# A nanobody against a YCII-related domain-containing protein

Our target is a YCII-related domain-containing protein from Aspergillus.

Target sequence: MSFYRLSRGVPTLPLAKASLPRGVASPRHVGKRSMATANSKKKEFLCILPDKPDALNLRKQVRPAHLEDIKPLVASGRVVAGGAMVERHPEEGEGVPFKGSMMIYTGESIEDVRETLMKDIYAKSGVWDLEKAQIIPFISAIREQLSKR

Starting nanobody, numbered sequentially along the chain: QVQLVESGGGSVQAGGSLRLSCAASGSTSSINIMGWFRQAPGKEREGVAALRTSDGRTYYADSVKGRFTVSLDNAKNTVYLQMNSLKPEDTALYYCAATNLGYTLSNDPLDYDYWGQGTQVTVSA

A model of the two together, with the target as the first chain:
Amino acid sequence: MSFYRLSRGVPTLPLAKASLPRGVASPRHVGKRSMATANSKKKEFLCILPDKPDALNLRKQVRPAHLEDIKPLVASGRVVAGGAMVERHPEEGEGVPFKGSMMIYTGESIEDVRETLMKDIYAKSGVWDLEKAQIIPFISAIREQLSKR
Amino acid sequence: QVQLVESGGGSVQAGGSLRLSCAASGSTSSINIMGWFRQAPGKEREGVAALRTSDGRTYYADSVKGRFTVSLDNAKNTVYLQMNSLKPEDTALYYCAATNLGYTLSNDPLDYDYWGQGTQVTVSA
């Protein structure tokens, strides 16, 4: 399956291509489909999701809805990390200068992950600049909990 | 979902003191910053004080520094605003706010995801 926006210089519109998986996960065996889904690799995708230039206040206004959109994805393991990208680390008393999101989604393919992220209020409301989004197959090596020290 | 409930508002003469409370409930483990905002009639909502829950660091608006103190009781998930040496210009509806986005103490109301309904503070001359 080709990566439309990342490594291949895909223009602003999706190029050919691609879903492609074989139909090996045939649904004729629902129980086996569930086992095949549990048997599928946990493929992770690092997503760099820049905001549109004038989206700062809109992002802040819809952020509560974004947090609600993320909850079921975290619970199901479809999102395993996430955070905000900023223009700079703000000083105390300054507003947060958001410039985008970093997310690690799980999914079967780049197309699967794109479908998931497009349901987010940040995508639907035009906070994220989807033409500049990068969806990169990713293998986690180290990831610690936010309950940090 | 996080709910915030303010209490402790009331009327006091100038020079007096009040202590506001904000009890947080729901998914409170994700809250990184709690803050106090106020809105006087005809004015924009303004930041008063904020506290980072992880290390207790605080921020105060210049207009209240030295008079107001924000603190946290982790066991009760409750943030307090101790207001001393109150002035008539402190009269406002005081709101508690919270966010899970939070390594810095923002004064921008748009950086806060959850809001209480407000508690009235009235300071008479």
């Amino acid at each position: 399956m080709s990566f439309y926006r990342l490594s291949r210089g895909v223009p602003t519109l999706p190029l050919a291509k691609a879903s492609l998986p074989r139909g090996v996960a045939s649904p004729r065996h629902v129980g086996k489909r569930s086992m095949a889904t549990a048997n599928s690799k946990k493929k992770e995708f690092l997503c760099i999701l820049p905001d549109k230039p004038d989206a700062l206040n809109l992002r802040k206004q819809v952020r509560p809805a974004h947090l609600e959109d993320i909850k079921p994805l975290v619970a199901s393991g479809r999102v395993v990390a996430g955070g905000a990208m900023v223009e700079r680390h703000p000083e105390e008393g300054e507003g947060v200068p958001f410039k985008g999101s970093m997310m690690i989604y799980t999914g079967e393919s780049i197309e699967d992950v794109r479908e998931t992220l497009m349901k987010d209020i940040y995508a639907k409301s035009g906070v994220w600049d989807l033409e500049k989004a990068q969806i990169i197959p990713f293998i986690s090596a180290i990831r610690e909990q936010l309950s940090k020290r | 979902q996080v709910q915030l409930v303010e209490s402790g508002g009331g009327s006091v003469q100038a020079g007096g003191s009040l202590r506001l409370s904000c009890a947080a409930s729901g998914s409170t483990s994700s809250i990184n910053i709690m803050g106090w905002f106020r809105q006087a009639p005809g004015k924009e909502r303004e930041g008063v004080a904020a506290l980072r829950t992880s290390d207790g660091r605080t921020y105060y608006a210049d207009s209240v520094k030295g008079r107001f103190t924000v603190s946290l009781d982790n066991a009760k998930n409750t943030v307090y605003l101790q207001m001393n040496s109150l002035k008539p210009e402190d009269t406002a509806l005081y709101y508690c706010a919270a966010t899970n986005l939070g390594y810095t103490l923002s004064n921008d109301p748009l950086d806060y995801d959850y809001w209480g309904q407000g508690t009235q503070v009235t300071v008479s001359a």

Every structure and every effect on binding here is a model's prediction, not a measurement.

## CDR3 along the target's loop and helices

We begin in the binder's CDR3, with threonine 104 to phenylalanine. The model's output is impaired binding. Thr104 rests against the target's Pro90, and with phenylalanine there the model cannot place the binder reliably. Perhaps the ring is too large for this spot. The starting design remains our incumbent, the best so far, on which each variant is built.

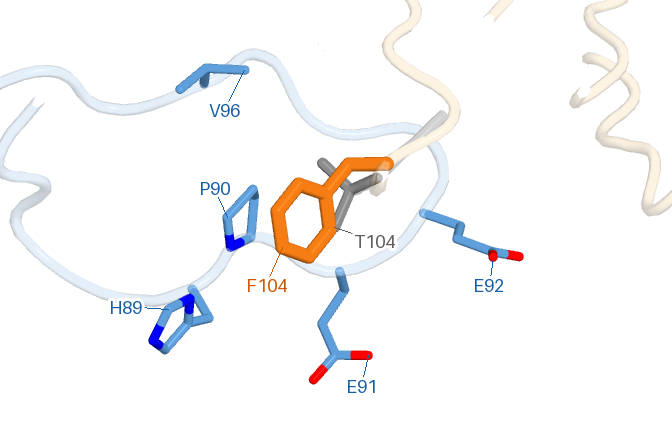
Threonine 104 to phenylalanine near the target's Pro90 and Glu92, with the old side chain gray, the new one orange and target residues blue. Only one of the repeated predictions is pictured each time, with dashes for its possible hydrogen bonds; the text follows the consensus of the predictions, so the two can differ.

With serine 106 to tyrosine, the binder likely ranks far below the incumbent. Ser106 only grazes the target's Glu94, Gly95 and Val96, and the variant has no dependable docking. Light contact need not mean spare room: a small residue may be what lets the two loops approach.

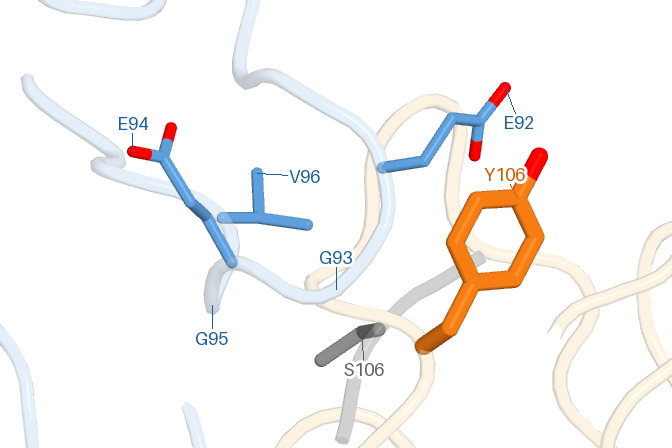
Serine 106 to tyrosine, laid onto the incumbent's pose beside the target's Glu94, Gly95 and Val96.

Next, tyrosine 103 to leucine. This variant's predicted affinity is lower than the incumbent's. Tyr103 lies against the target's His89 and hydrogen-bonds to it. Leucine has neither the flat ring nor the hydroxyl, which may be why the binder's placement becomes uncertain.

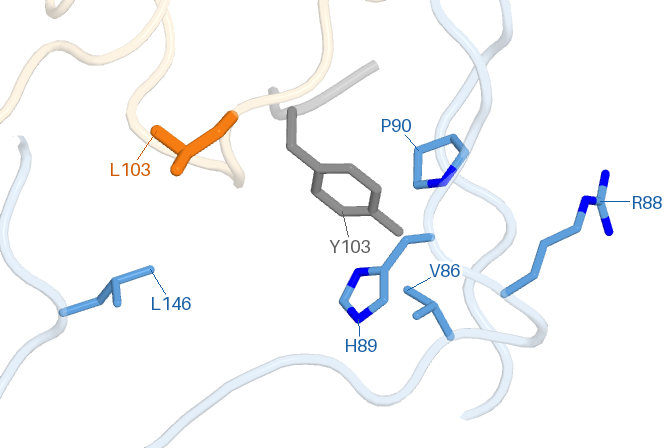
Tyrosine 103 to leucine, with the target's His89 and Pro90.

If we change aspartate 111 to methionine, binding is likely to be much poorer. Asp111 nestles against the target's Lys60 and Val96, forming a salt bridge with the first and a hydrogen bond to the backbone of the second. Uncharged methionine is ill suited to either job, and no convincing complex emerges.

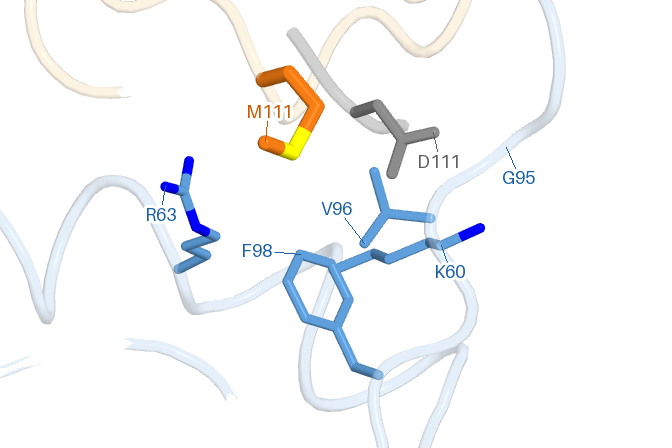
Aspartate 111 to methionine, with the target's Lys60 and Val96.

Per the model, leucine 110 to histidine probably impairs recognition severely. Leu110 lies across the target's helical residues Asn57, Lys60 and Gln61, while the variant finds no settled position. Those neighbours are polar, but their side chains have carbon stems that may prefer a nonpolar partner.

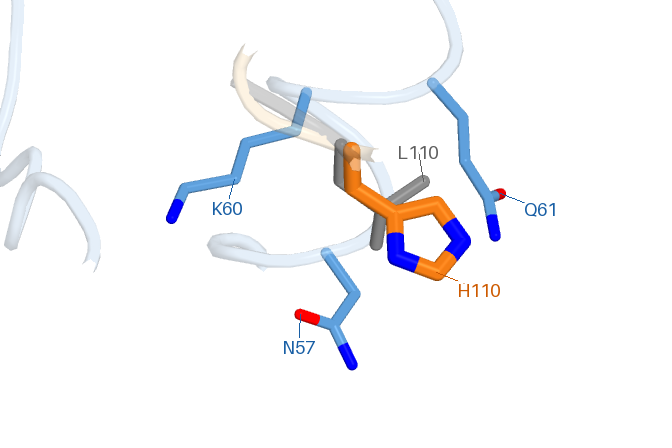
Leucine 110 to histidine, laid onto the incumbent's pose by the target's Asn57, Lys60 and Gln61.

For leucine 105 to lysine, the model reports greatly impaired binding. Leu105 touches the target's Glu92, and its backbone hydrogen-bonds to Glu92 and Gly93. You might expect lysine to pair with that glutamate, yet the model loses confidence in the complex. The contacts do not explain why.

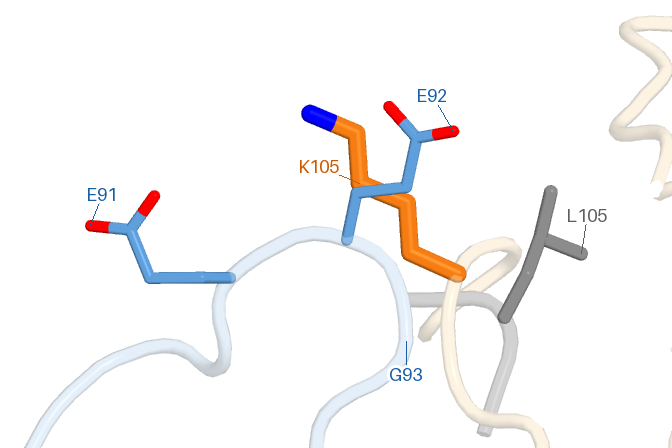
Leucine 105 to lysine, with the target's Glu91, Glu92 and Gly93.

With aspartate 113 to tyrosine, the binder likely ranks above the incumbent. Asp113 forms a salt bridge with the target's Arg63 and touches Leu67. Tyrosine holds Arg63 through a hydrogen bond and leans on the target's Pro64. Aromatic rings sit well against proline, which plausibly repays the lost charge pair. This variant becomes the incumbent.

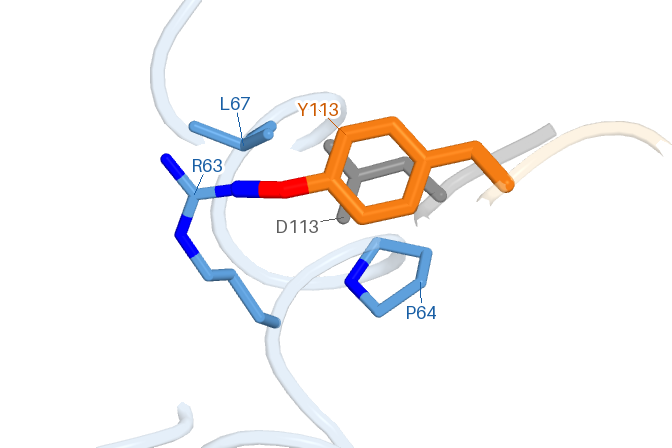
Aspartate 113 to tyrosine, with the target's Arg63, Pro64 and Leu67.

On this new background we revisit threonine 104 to phenylalanine, and predicted affinity is far lower than the incumbent's. Thr104 here contacts the target's Pro90 and Glu92, and phenylalanine again leaves the docking unresolved. The gain at the helix does not seem to make room for bulk at the loop.

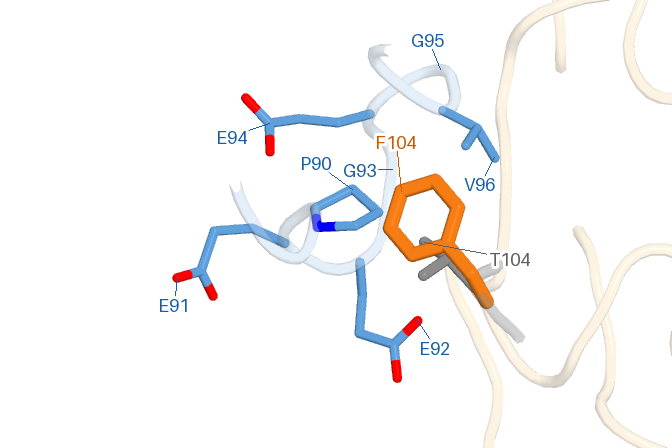
Threonine 104 to phenylalanine, laid onto the incumbent's pose along the target's Pro90 to Val96.

If we change leucine 110 to threonine, binding is likely to be much poorer. Leu110 covers the target's Asn57 and Lys60, and with threonine no reliable arrangement appears. Histidine and threonine differ in size, but both are more polar than leucine, suggesting that its nonpolar surface matters.

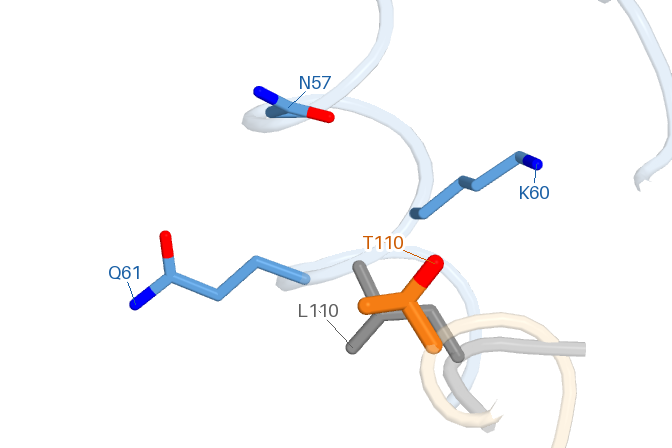
Leucine 110 to threonine, with the target's Asn57, Lys60 and Gln61.

## Around the target's Arg63

Per the model, leucine 101 to glutamate probably enhances recognition. In the incumbent, Leu101 touches the target's Val96. Glutamate instead forms a salt bridge with the target's Arg63, giving it an acidic partner again while the binder keeps Tyr113. That pairing is a likely source of the gain, though the binder's Arg57 also settles against the target's Glu92. We carry Glu101 forward.

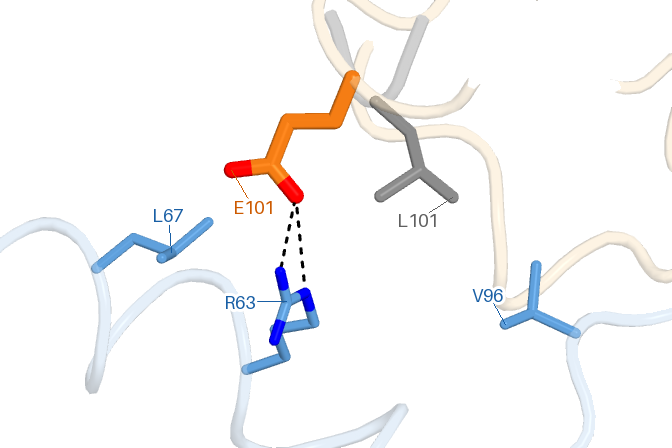
Leucine 101 to glutamate, with the target's Arg63, Leu67 and Val96.

For tyrosine 113 to lysine, the model's output is sharply impaired binding. Tyr113 hydrogen-bonds to the target's Arg63 and lies against Pro64 and Leu67. Lysine makes no lasting contact, perhaps repelled by the arginine. The disturbance spreads: despite new contacts elsewhere, the binder's Arg52, Thr104 and Leu105 each lose an interaction with the target's Glu92.

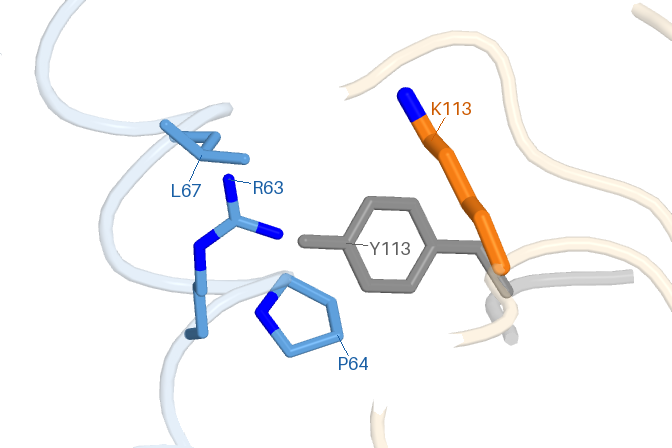
Tyrosine 113 to lysine, with the target's Arg63, Pro64 and Leu67.

## Around the target's Glu92 and Gly93

With leucine 105 to proline, the binder likely ranks alongside the incumbent, which we keep. Proline still touches the target's Glu92 and preserves the backbone bond to Gly93, but, lacking an amide hydrogen, gives up the one to Glu92. The binder's Arg52 loses its salt bridge to that glutamate, while its Thr104 gains a hydrogen bond to the backbone of the target's Pro90. These changes may roughly cancel.

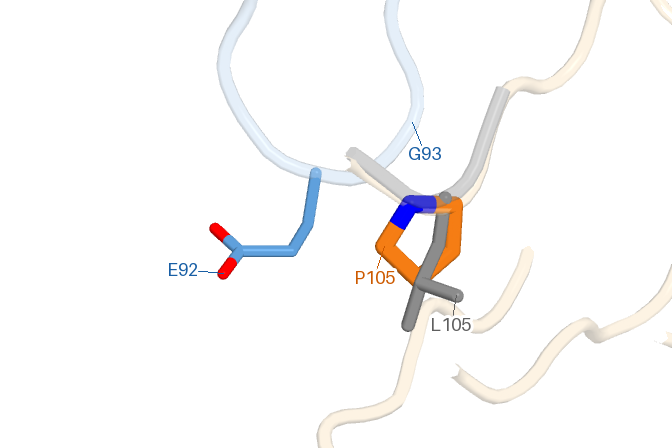
Leucine 105 to proline, with the target's Glu92 and Gly93.

Now three replacements together: serine 54 to glutamine and tyrosine 59 to arginine in CDR2, with leucine 105 to serine. Predicted affinity is lower than the incumbent's. Gln54 reaches the target's Arg149, where serine had no stable partner. Arg59 keeps contact with the target's Gly93, and Ser105 keeps the backbone bonds, but neither rests against Glu92 as its predecessor did. The binder's Arg57 loses that packing too. Uncovering Glu92 may be the cost, though we cannot blame any single replacement.

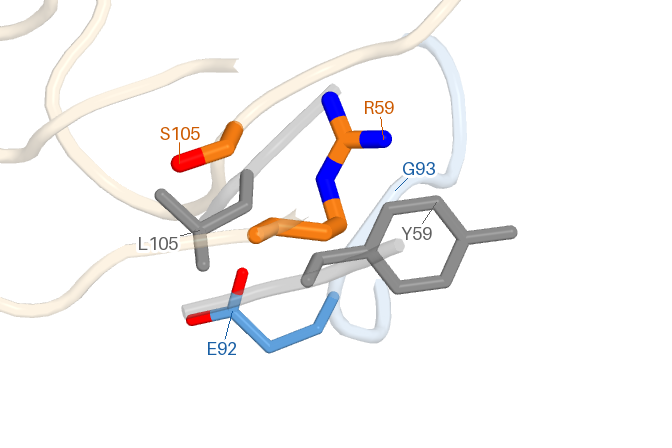
Leucine 105 to serine and tyrosine 59 to arginine, with the target's Glu92 and Gly93.

If we combine threonine 99 to serine, asparagine 100 to serine and threonine 104 to valine, binding is likely to be better. Positions 99 and 100 have no persistent target contact before or after. Valine, threonine's nonpolar look-alike, meets the same target residues, Pro90 and Glu92, and the binder's Leu110 loses touch with the target's Gln61. The contacts offer no clear explanation, so the credit belongs to the group. All three enter the incumbent.

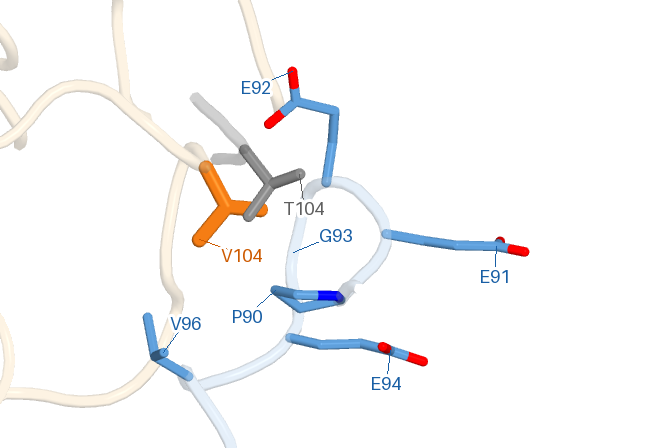
Threonine 104 to valine, with the target's Pro90 and Glu92.

## The helical patch at Lys60 and Pro64

Per the model, aspartate 111 to leucine probably impairs recognition severely. Leucine resembles aspartate in shape but cannot make its bonds to the target's Lys60 and Val96 backbone, and the binder has no trustworthy placement. Together with methionine, this points to a need for the carboxylate.

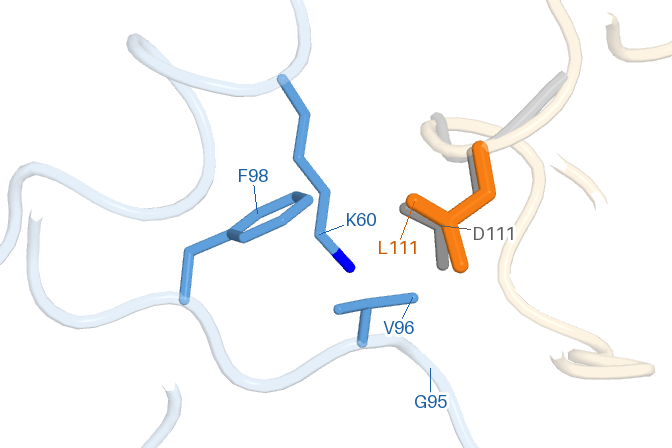
Aspartate 111 to leucine, laid onto the incumbent's pose near the target's Lys60 and Val96.

For tyrosine 113 to proline, the model reports greatly impaired binding. Tyrosine's hydrogen bond to the target's Arg63 disappears, contact with Pro64 dwindles to a brush, and the binder shifts. Proline presumably lacks the reach, and may also distort the backbone.

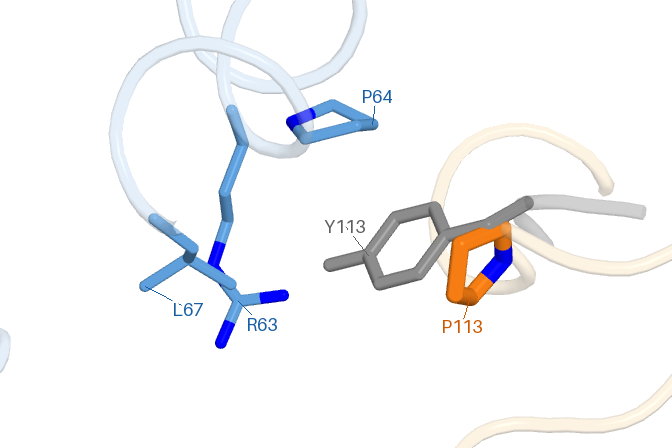
Tyrosine 113 to proline, with the target's Arg63, Pro64 and Leu67.

## The target's loop from His89 to Gly95

With tyrosine 103 to lysine, leucine 105 to histidine and asparagine 107 to histidine, the binder likely ranks far below the incumbent. All three original residues hold the target's loop: Tyr103 at His89 and Pro90, Leu105 at Glu92 and Gly93, and Asn107 through hydrogen bonds to the Gly93 and Gly95 backbone. The model cannot dock this variant with any assurance, and we cannot separate the replacements' effects.

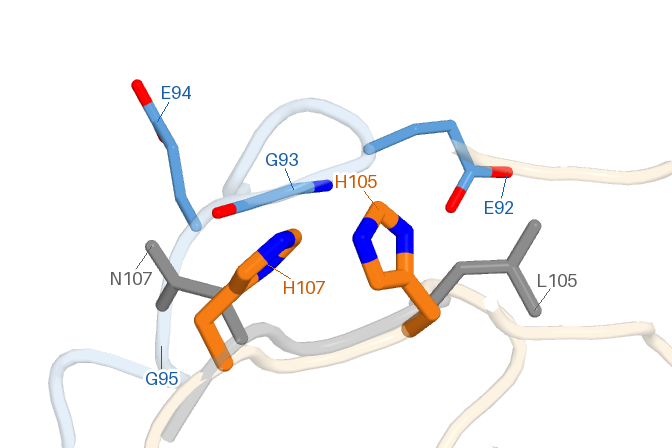
Asparagine 107 to histidine and leucine 105 to histidine, laid onto the incumbent's pose along the target's Glu92 to Gly95.

Take tyrosine 103 to arginine on its own: predicted affinity is far lower than the incumbent's. Where tyrosine engages the target's His89 and Pro90, arginine finds no stable partner. The binder's Val104 picks up the target's Val96, but it, Arg52 and Leu105 all lose interactions with the target's Glu92. As with leucine, the missing ring and hydroxyl seem the likeliest cause.

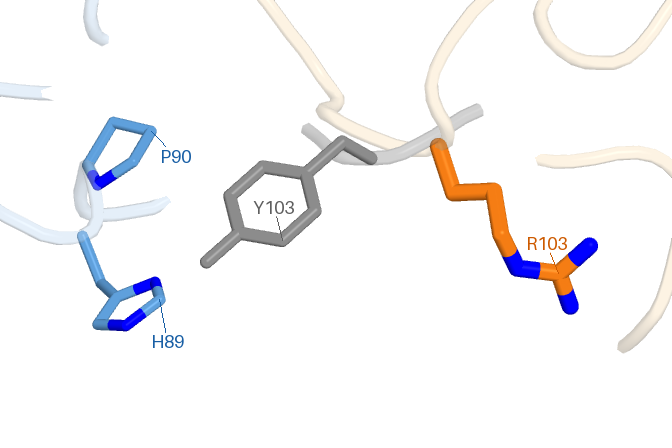
Tyrosine 103 to arginine, with the target's His89 and Pro90.

## The whole interface

The best design carries threonine 99 to serine, asparagine 100 to serine, leucine 101 to glutamate, threonine 104 to valine and aspartate 113 to tyrosine. It is predicted to bind far better than the start, and the model is confident of its interface.

Final sequence: QVQLVESGGGSVQAGGSLRLSCAASGSTSSINIMGWFRQAPGKEREGVAALRTSDGRTYYADSVKGRFTVSLDNAKNTVYLQMNSLKPEDTALYYCAASSEGYVLSNDPLDYYYWGQGTQVTVSA

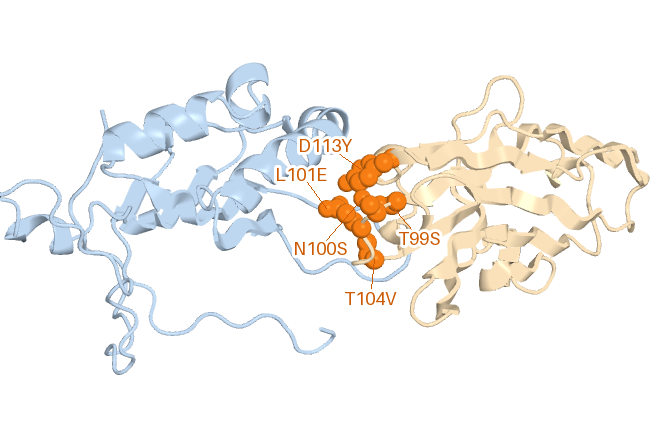
The final complex, with the target pale blue, the binder pale orange and side chains that differ from the start as orange spheres.

So what does this target want? At its helical patch, the predictions favor acids facing the basic residues: the binder's Asp108 and Asp111 at Lys60, and Glu101 at Arg63. They also favor a nonpolar leucine at binder position 110, and a tyrosine at 113 that reaches both Arg63 and Pro64 of the target.

Along the target's loop, they favor the binder's Tyr103 against His89, with compact residues at 104 and 106. The binder's Asn107 and the backbone at 105 supply hydrogen bonds, with leucine or proline acceptable at 105, while its Arg52, Arg57 and Tyr59 surround the target's Glu92.

The predictions steer us away from large rings at binder positions 104 and 106, positive charge at 103, 105 and 113, polar replacements at 110, nonpolar ones at 111, and proline at 113.